Side-chain recognition between a nanobody and bacterial 8-oxo-dGTP diphosphatase

The surface that this nanobody (VHH) covers on bacterial 8-oxo-dGTP diphosphatase lies near the enzyme's C-terminus. It comprises a strand, helical segments and a loop, where exposed backbone and nonpolar side chains sit among charged residues.

Target sequence: MSKKHIEVVAAVLKNEGEFLAVQRAPSKLDYVSEKWEFPGGKVEAGETLVAAITRELDEELRIAVTEPQFLLTIEHSYPDFDITMHCFVIEVITRELELTEHIDSRWLSKDQLWGVDWAAADIPAVEKLKSTF

Starting nanobody: QVQLVESGGGLVQAGGSLRLSCAASGFTVSTAIMGWYRQAPGKEREFVAAIMRRSGSTYYADSVKGRFTISRDNAKNTVYLQMNSLKPEDTAVYYCAVSLPRRSSSGDAWDYWGQGTQVTVSS

Here is the predicted structure of the unmutated complex.
């Protein structure tokens, strides 16, 4: 009956004062199905956090990034697993991207952040953005 | 056609209470994200409160936490903002907004806005 624990990285991509949110595809887990999140994924064995976020952004969005800046680490408990999420802010100079796994994306100003339905684990990062920028 | 009509604004003394209503048509409020924003003269429009579809989870600007409550009545297809312990700083035009689930990646996160209702808090 032990819950699985996953370690993930997430990127808050920032361009001209707006933040990128991406929408998950439908899935069996109702609490994340079609929810909005910051792009990212699992840290693989032997991978640094910076290597993980760089790899995930290439895989999910087809972008190359530099200078990720640590924002916060989130601990969250979902019904089927626990998650440790290391969030980074990354300034990007273009909004060019390709969605390889997500069904939608949106650049949100600070006052628009609550106009999308965030996955629960991402909410502390959304709150941190409101107080930081 | 989607419409949002705010009502319930007015003049109230500091420390008083007021309840705003946002009557929605053209969609069901429980299937959408509903929000309240406000704009004081010469200032940018700012977020006040939101209520999530389905779950009904609520989120508030720090300046109104503990004083304002967003709620909805699905039978009346209406969203409310209960404003308690009002301050002169709460003086603004209050707008209701909706974010619908089938969105493109273009533009504003909020699809439709009401015309606004004035709230004036005197000291």
């Amino acid at each position: 009956m032990s819950k699985k624990h996953i370690e993930v990285v997430a990127a808050v991509l920032k361009n001209e004062g707006e933040f990128l949110a991406v929408q998950r595809a439908p899935s069996k887990l109702d609490y994340v199905s079609e929810k909005w999140e910051f792009p990212g994924g699992k840290v693989e064995a032997g991978e640094t956090l910076v290597a993980a976020i760089t790899r995930e952004l290439d895989e999910e969005l087809r972008i190359a990034v530099t200078e990720p800046q640590f924002l916060l680490t989130i601990e969250h408990s979902y019904p089927d697993f626990d998650i440790t999420m290391h969030c980074f802010v990354i300034e990007v100079i273009t909004r060019e991207l390709e969605l390889t796994e997500h069904i939608d994306s949106r650049w949100l100003s600070k006052d628009q952040l609550w106009g999308v339905d965030w996955a629960a684990a991402d909410i502390p990062a959304v709150e941190k953005l409101k107080s930081t920028f | 056609q989607v419409q949002l009509v705010e009502s319930g604004g007015g003049l109230v003394q500091a420390g008083g209470s007021l309840r705003l209503s946002c009557a929605a048509s053209g969609f069901t409020v429980s299937t959408a994200i509903m929000g309240w924003y406000r704009q004081a003269p010469g200032k940018e429009r700012e977020f006040v409160a939101a209520i999530m579809r389905r779950s009904g989870s609520t989120y508030y600007a720090d300046s109104v936490k503990g004083r304002f409550t967003i709620s909805r009545d699905n039978a009346k297809n209406t969203v409310y903002l209960q404003m308690n312990s009002l301050k002169p700083e709460d003086t603004a035009v209050y707008y209701c907004a909706v974010s619908l689930p089938r969105r493109s990646s273009s533009g504003d996160a909020w699809d439709y806005w009401g015309q606004g209702t004035q709230v004036t808090v005197s000291s």

All structures and binding outcomes here are predictions drawn from modelled interfaces, not measurements. Numbering is sequential along each chain and follows no antibody scheme.

At the start, the binder's CDR1 and CDR2 lie against the target's W114, V116, D117 and I123. Framework residues meet target D111 and W114, while CDR3 runs from target R106 to G115. Each mutant is made from the running best and compared with it.

1. The R54G/G107S variant is predicted to bind the target better. Binder position 54, in CDR2, has no lasting contact as either arginine or glycine. In CDR3, G107 only grazes target R106, whereas serine also brushes W107, L108 and Q112. These light contacts do not reveal which substitution helps, and both are carried forward.

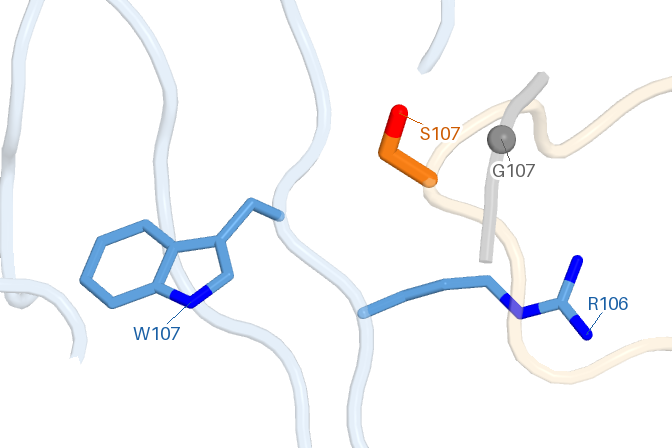
G107S beside target R106 and W107, with the old side chain in gray, the new one in orange and target residues in blue. Throughout, dashed lines are the polar contacts of just the one model drawn; only those that persist from model to model count as bonds in the text.

2. Versus the running best, the S99V/S106V variant is probably a much weaker binder. In CDR3, S99 packs against target G115 and hydrogen-bonds to its backbone, while S106 skims target R106. The mutant has no reliable modelled pose. Valine lacks the hydroxyl for the G115 bond, a plausible cause, but the substitutions are not separated. Both serines stay.

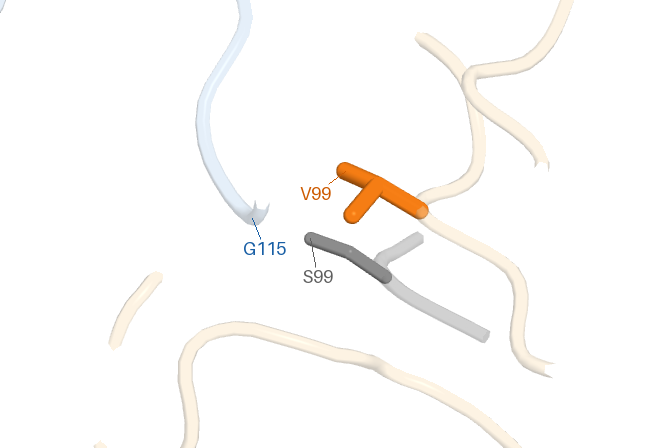
S99V and target G115.

3. Within the binder, the S107D change increases its predicted affinity for the target. The serine's glancing contacts with target R106, W107, L108 and Q112 shrink to a light touch on W107, so contacts do not explain the gain. Attraction between the carboxylate and nearby target R106 may contribute, though no salt bridge appears. D107 joins the running best.

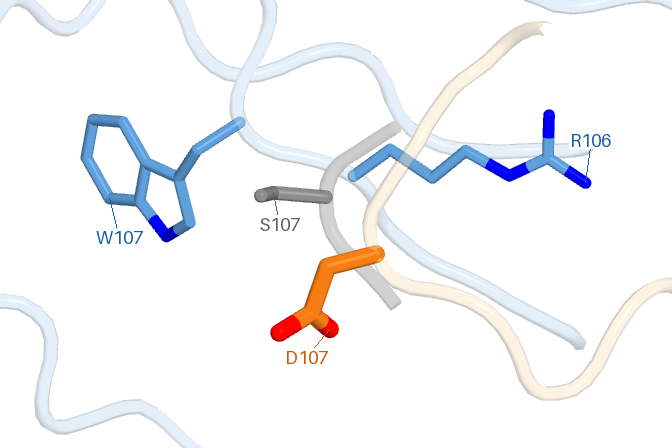
S107D with target R106 and W107.

4. The Y59M variant is predicted to bind the target far worse. Y59, in CDR2, rests on target W114 and I123, and with methionine the model finds no convincing pose. A broad, rigid ring probably covers this nonpolar patch in a way that a thin, flexible chain cannot. Tyrosine is retained.

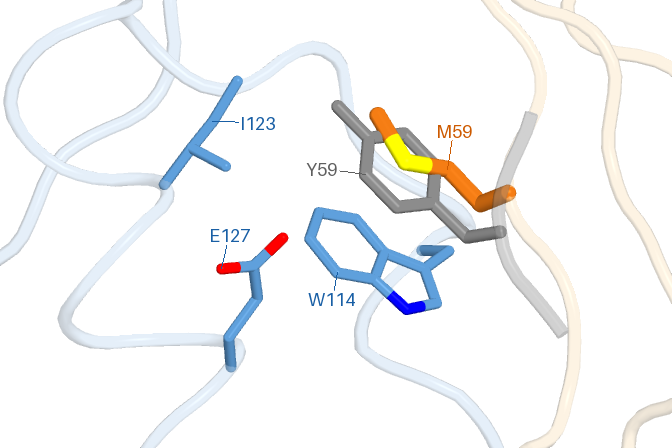
Y59M with target W114, I123 and E127.

5. Versus the running best, the R103I variant is probably the weaker binder. The binder's R103, in CDR3, now lies against target I103 and hydrogen-bonds to its backbone. The substituted isoleucine merely grazes target R106. Its short, nonpolar side chain cannot donate a hydrogen bond, which likely accounts for the decline. Arginine stays.

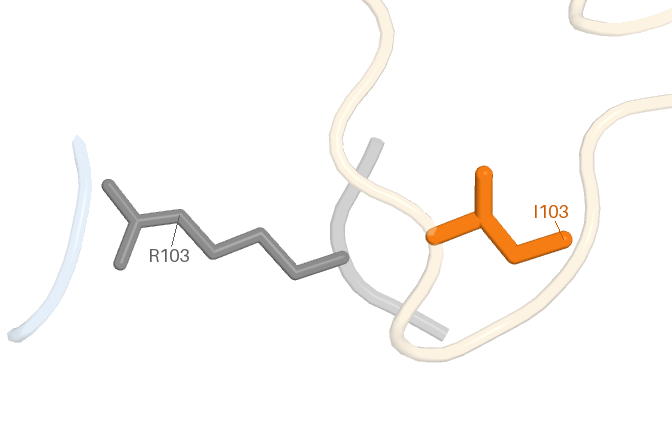
R103I, with the old binder laid onto the new pose and no target residue close enough to draw.

6. Within the binder, the S104R/A109S change sharply decreases its predicted affinity for the target. S104 lightly touches target D104 and R106, whereas arginine there finds no stable partner. Also in CDR3, S109 keeps the alanine's packing on target G115 and adds a hydrogen bond to the Q112 backbone. An extra bond is thus no guarantee of improvement, and the contacts do not show which substitution is responsible. Neither is kept.

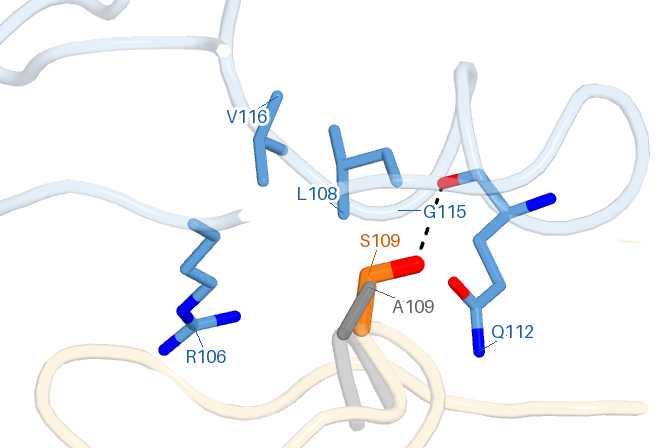
A109S among target R106, L108, Q112, G115 and V116.

7. The Y59M/S104W variant is expected to bind the target far worse. No dependable pose emerges to replace the packing of Y59 on target W114 and I123, or the light touch of S104 on target D104 and R106. Y59M alone has the same effect, so this mutant says little about tryptophan at 104. The running best is unchanged.

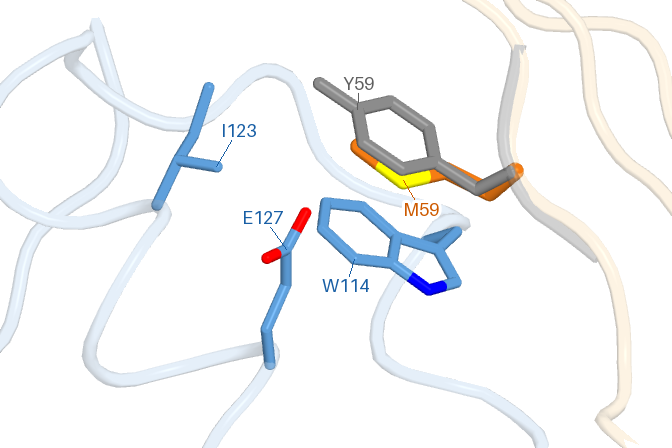
Y59M with target W114, I123 and E127, the variant laid onto the earlier design's pose.

8. Versus the running best, the M52Q variant is probably a much weaker binder. M52, in CDR2, leans on target W114, and the glutamine mutant cannot be placed with confidence. The two side chains are similar in length, which suggests that polarity is the difficulty: an amide is costly to bury against an indole ring. Methionine remains.

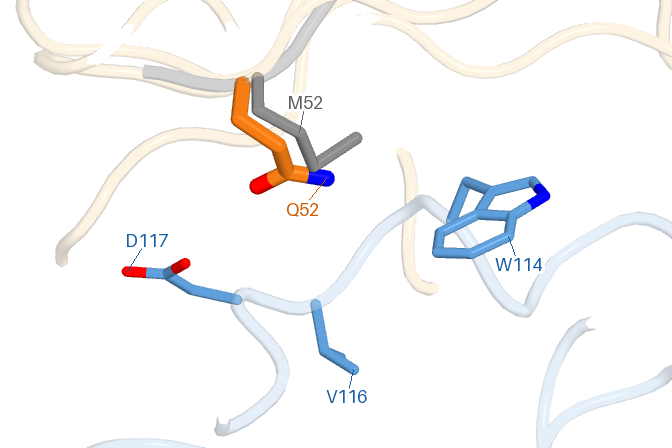
M52Q with target W114, V116 and D117.

9. Within the binder, the A109P change greatly increases its predicted affinity for the target. Alanine packs only on target G115, while proline also reaches R106, L108 and Q112. Nearby, binder D107 now packs on target R106 and W107 and hydrogen-bonds to the W107 backbone. In exchange, binder S99 and W110 lose packing on target G115 and W114 respectively, and binder D108 loses its bond to Q112. The ring probably both fills a recess and stiffens CDR3 against the strand. P109 is carried forward.

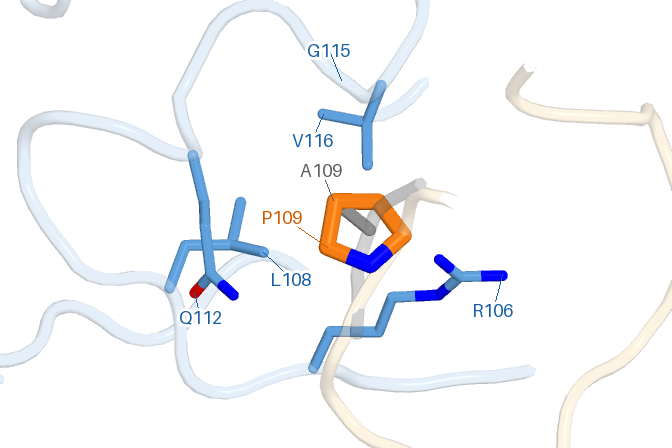
A109P among target R106, L108, Q112, G115 and V116.

10. The I33N/P109A variant is predicted to bind the target far worse, and it yields no trustworthy pose. It removes both the proline's broad packing and the CDR1 isoleucine that rests on target V116 and D117. Reverting to alanine undoes the previous gain, but the earlier A109 design does have a defined pose, so the polar asparagine probably adds harm of its own. Both substitutions are dropped.

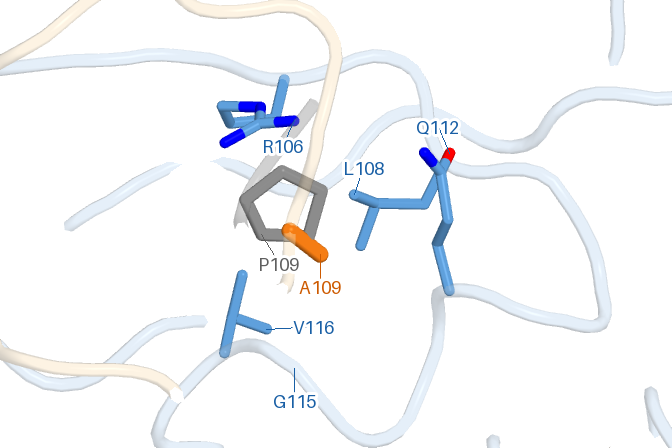
P109A among target R106, L108, Q112, G115 and V116.

11. Versus the running best, the I33L variant is probably a much weaker binder. Leucine packs on target G115 and V116 instead of V116 and D117. Binder R53 gains packing on D117, but framework F47 loses its packing on target D111, and binder D107 loses its R106 packing and its bond to the W107 backbone. Leucine is as nonpolar as isoleucine, so its different branching seems to disturb the wider fit. I33 stays.

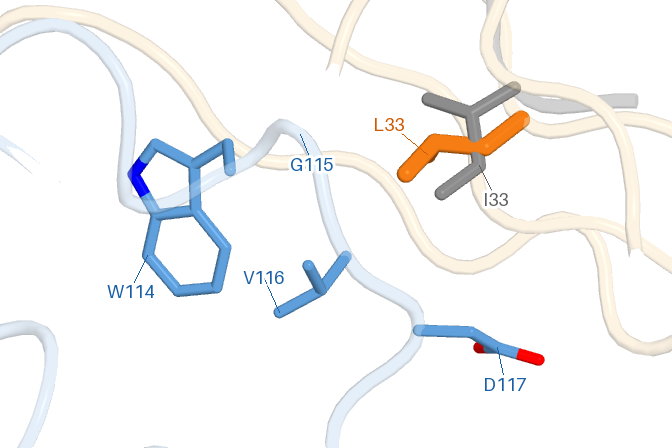
I33L with target W114, G115, V116 and D117.

12. Within the binder, the D107Y change sharply decreases its predicted affinity for the target. Aspartate packs on target R106 and W107 and bonds to the W107 backbone, whereas tyrosine only skims R106. The backbone hydrogen bond from binder D108 to target R106 also disappears. A compact acidic group appears to suit this strand better than a bulky neutral ring, and D107 is retained.

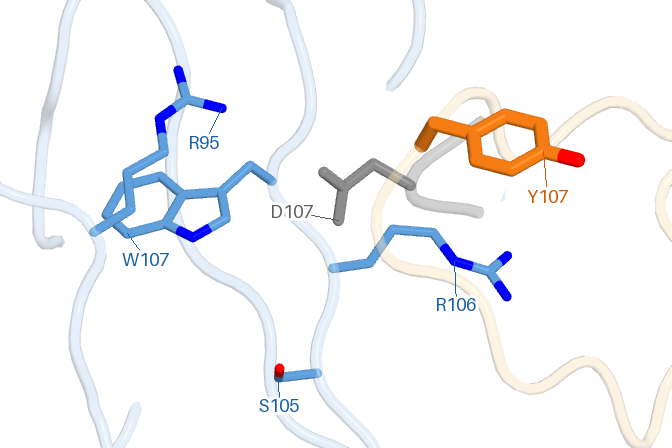
D107Y with target R95, S105, R106 and W107.

13. The R103Q/S106R variant is predicted to bind the target far worse. Glutamine gives up the arginine's bond to the target I103 backbone and just brushes target D104. The new arginine at binder position 106 forms a backbone hydrogen bond to target R106, which serine only grazes. However, binder D107 loses its hold on target R106 and W107, and binder R53 comes near the like charge of target K35. The cost cannot be divided between the substitutions, and neither is kept.

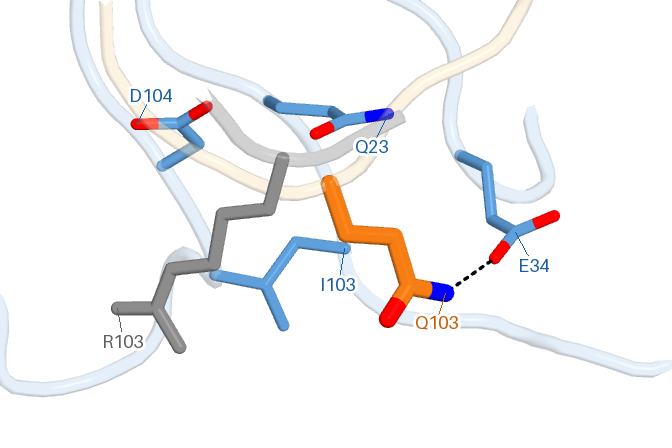
R103Q with target Q23, E34, I103 and D104.

14. Versus the running best, the S105G variant is probably an equally good binder. Neither residue at this CDR3 position holds a contact with the target. Binder D108 loses its backbone bond to target R106, and P109 its packing on that residue, at no evident cost. The running best keeps serine.

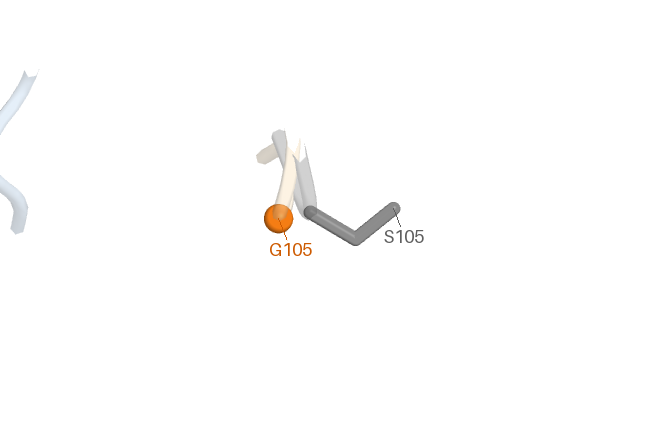
S105G, with no target residue close enough to draw.

15. Within the binder, the R53K change leaves its predicted affinity for the target about the same. In CDR2, R53 forms a salt bridge with target D117, while lysine simply packs against it. A long, positive side chain near the carboxylate may be enough without the exact pairing. Arginine remains.

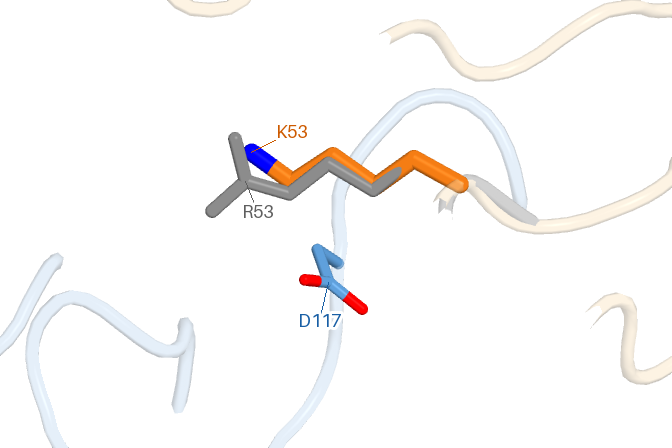
R53K and target D117.

The best design overall is the ninth mutant, which differs from the start by R54G/G107D/A109P. Its modelled interface is confident, and it is predicted to bind far better than the starting nanobody.

Final nanobody: QVQLVESGGGLVQAGGSLRLSCAASGFTVSTAIMGWYRQAPGKEREFVAAIMRGSGSTYYADSVKGRFTISRDNAKNTVYLQMNSLKPEDTAVYYCAVSLPRRSSSDDPWDYWGQGTQVTVSS

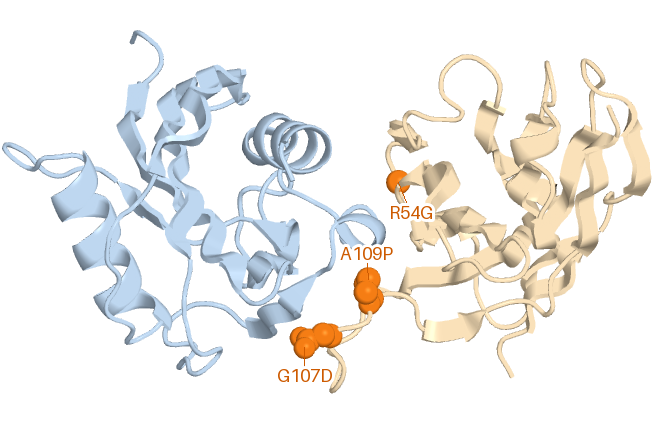
The final complex, with the target in pale blue, the binder in pale orange and side chains that differ from the start as orange spheres.

On the target's W114 to D117 loop and neighbouring I123, the predictions favor closely fitted nonpolar side chains from the binder: isoleucine at 33, methionine at 52 and an aromatic ring at 59. In CDR3, they favor proline at 109 against target L108, Q112 and G115, aspartate at 107 beside target R106 and W107, and arginine at 103 to reach the target I103 backbone. Binder S99 bonds to the G115 backbone, and framework Y37, F47 and Y60 add hydrogen bonds at target D111 and K130, although none of these four is varied alone.

The models leave more freedom at binder position 53, which accepts arginine or lysine, and at 105, which accepts serine or glycine. They disfavor an amide at 52, leucine and probably asparagine at 33, methionine at 59, isoleucine at 103 and a bulky ring at 107. Against the nonpolar patch, even a seemingly conservative substitution can carry a large predicted cost.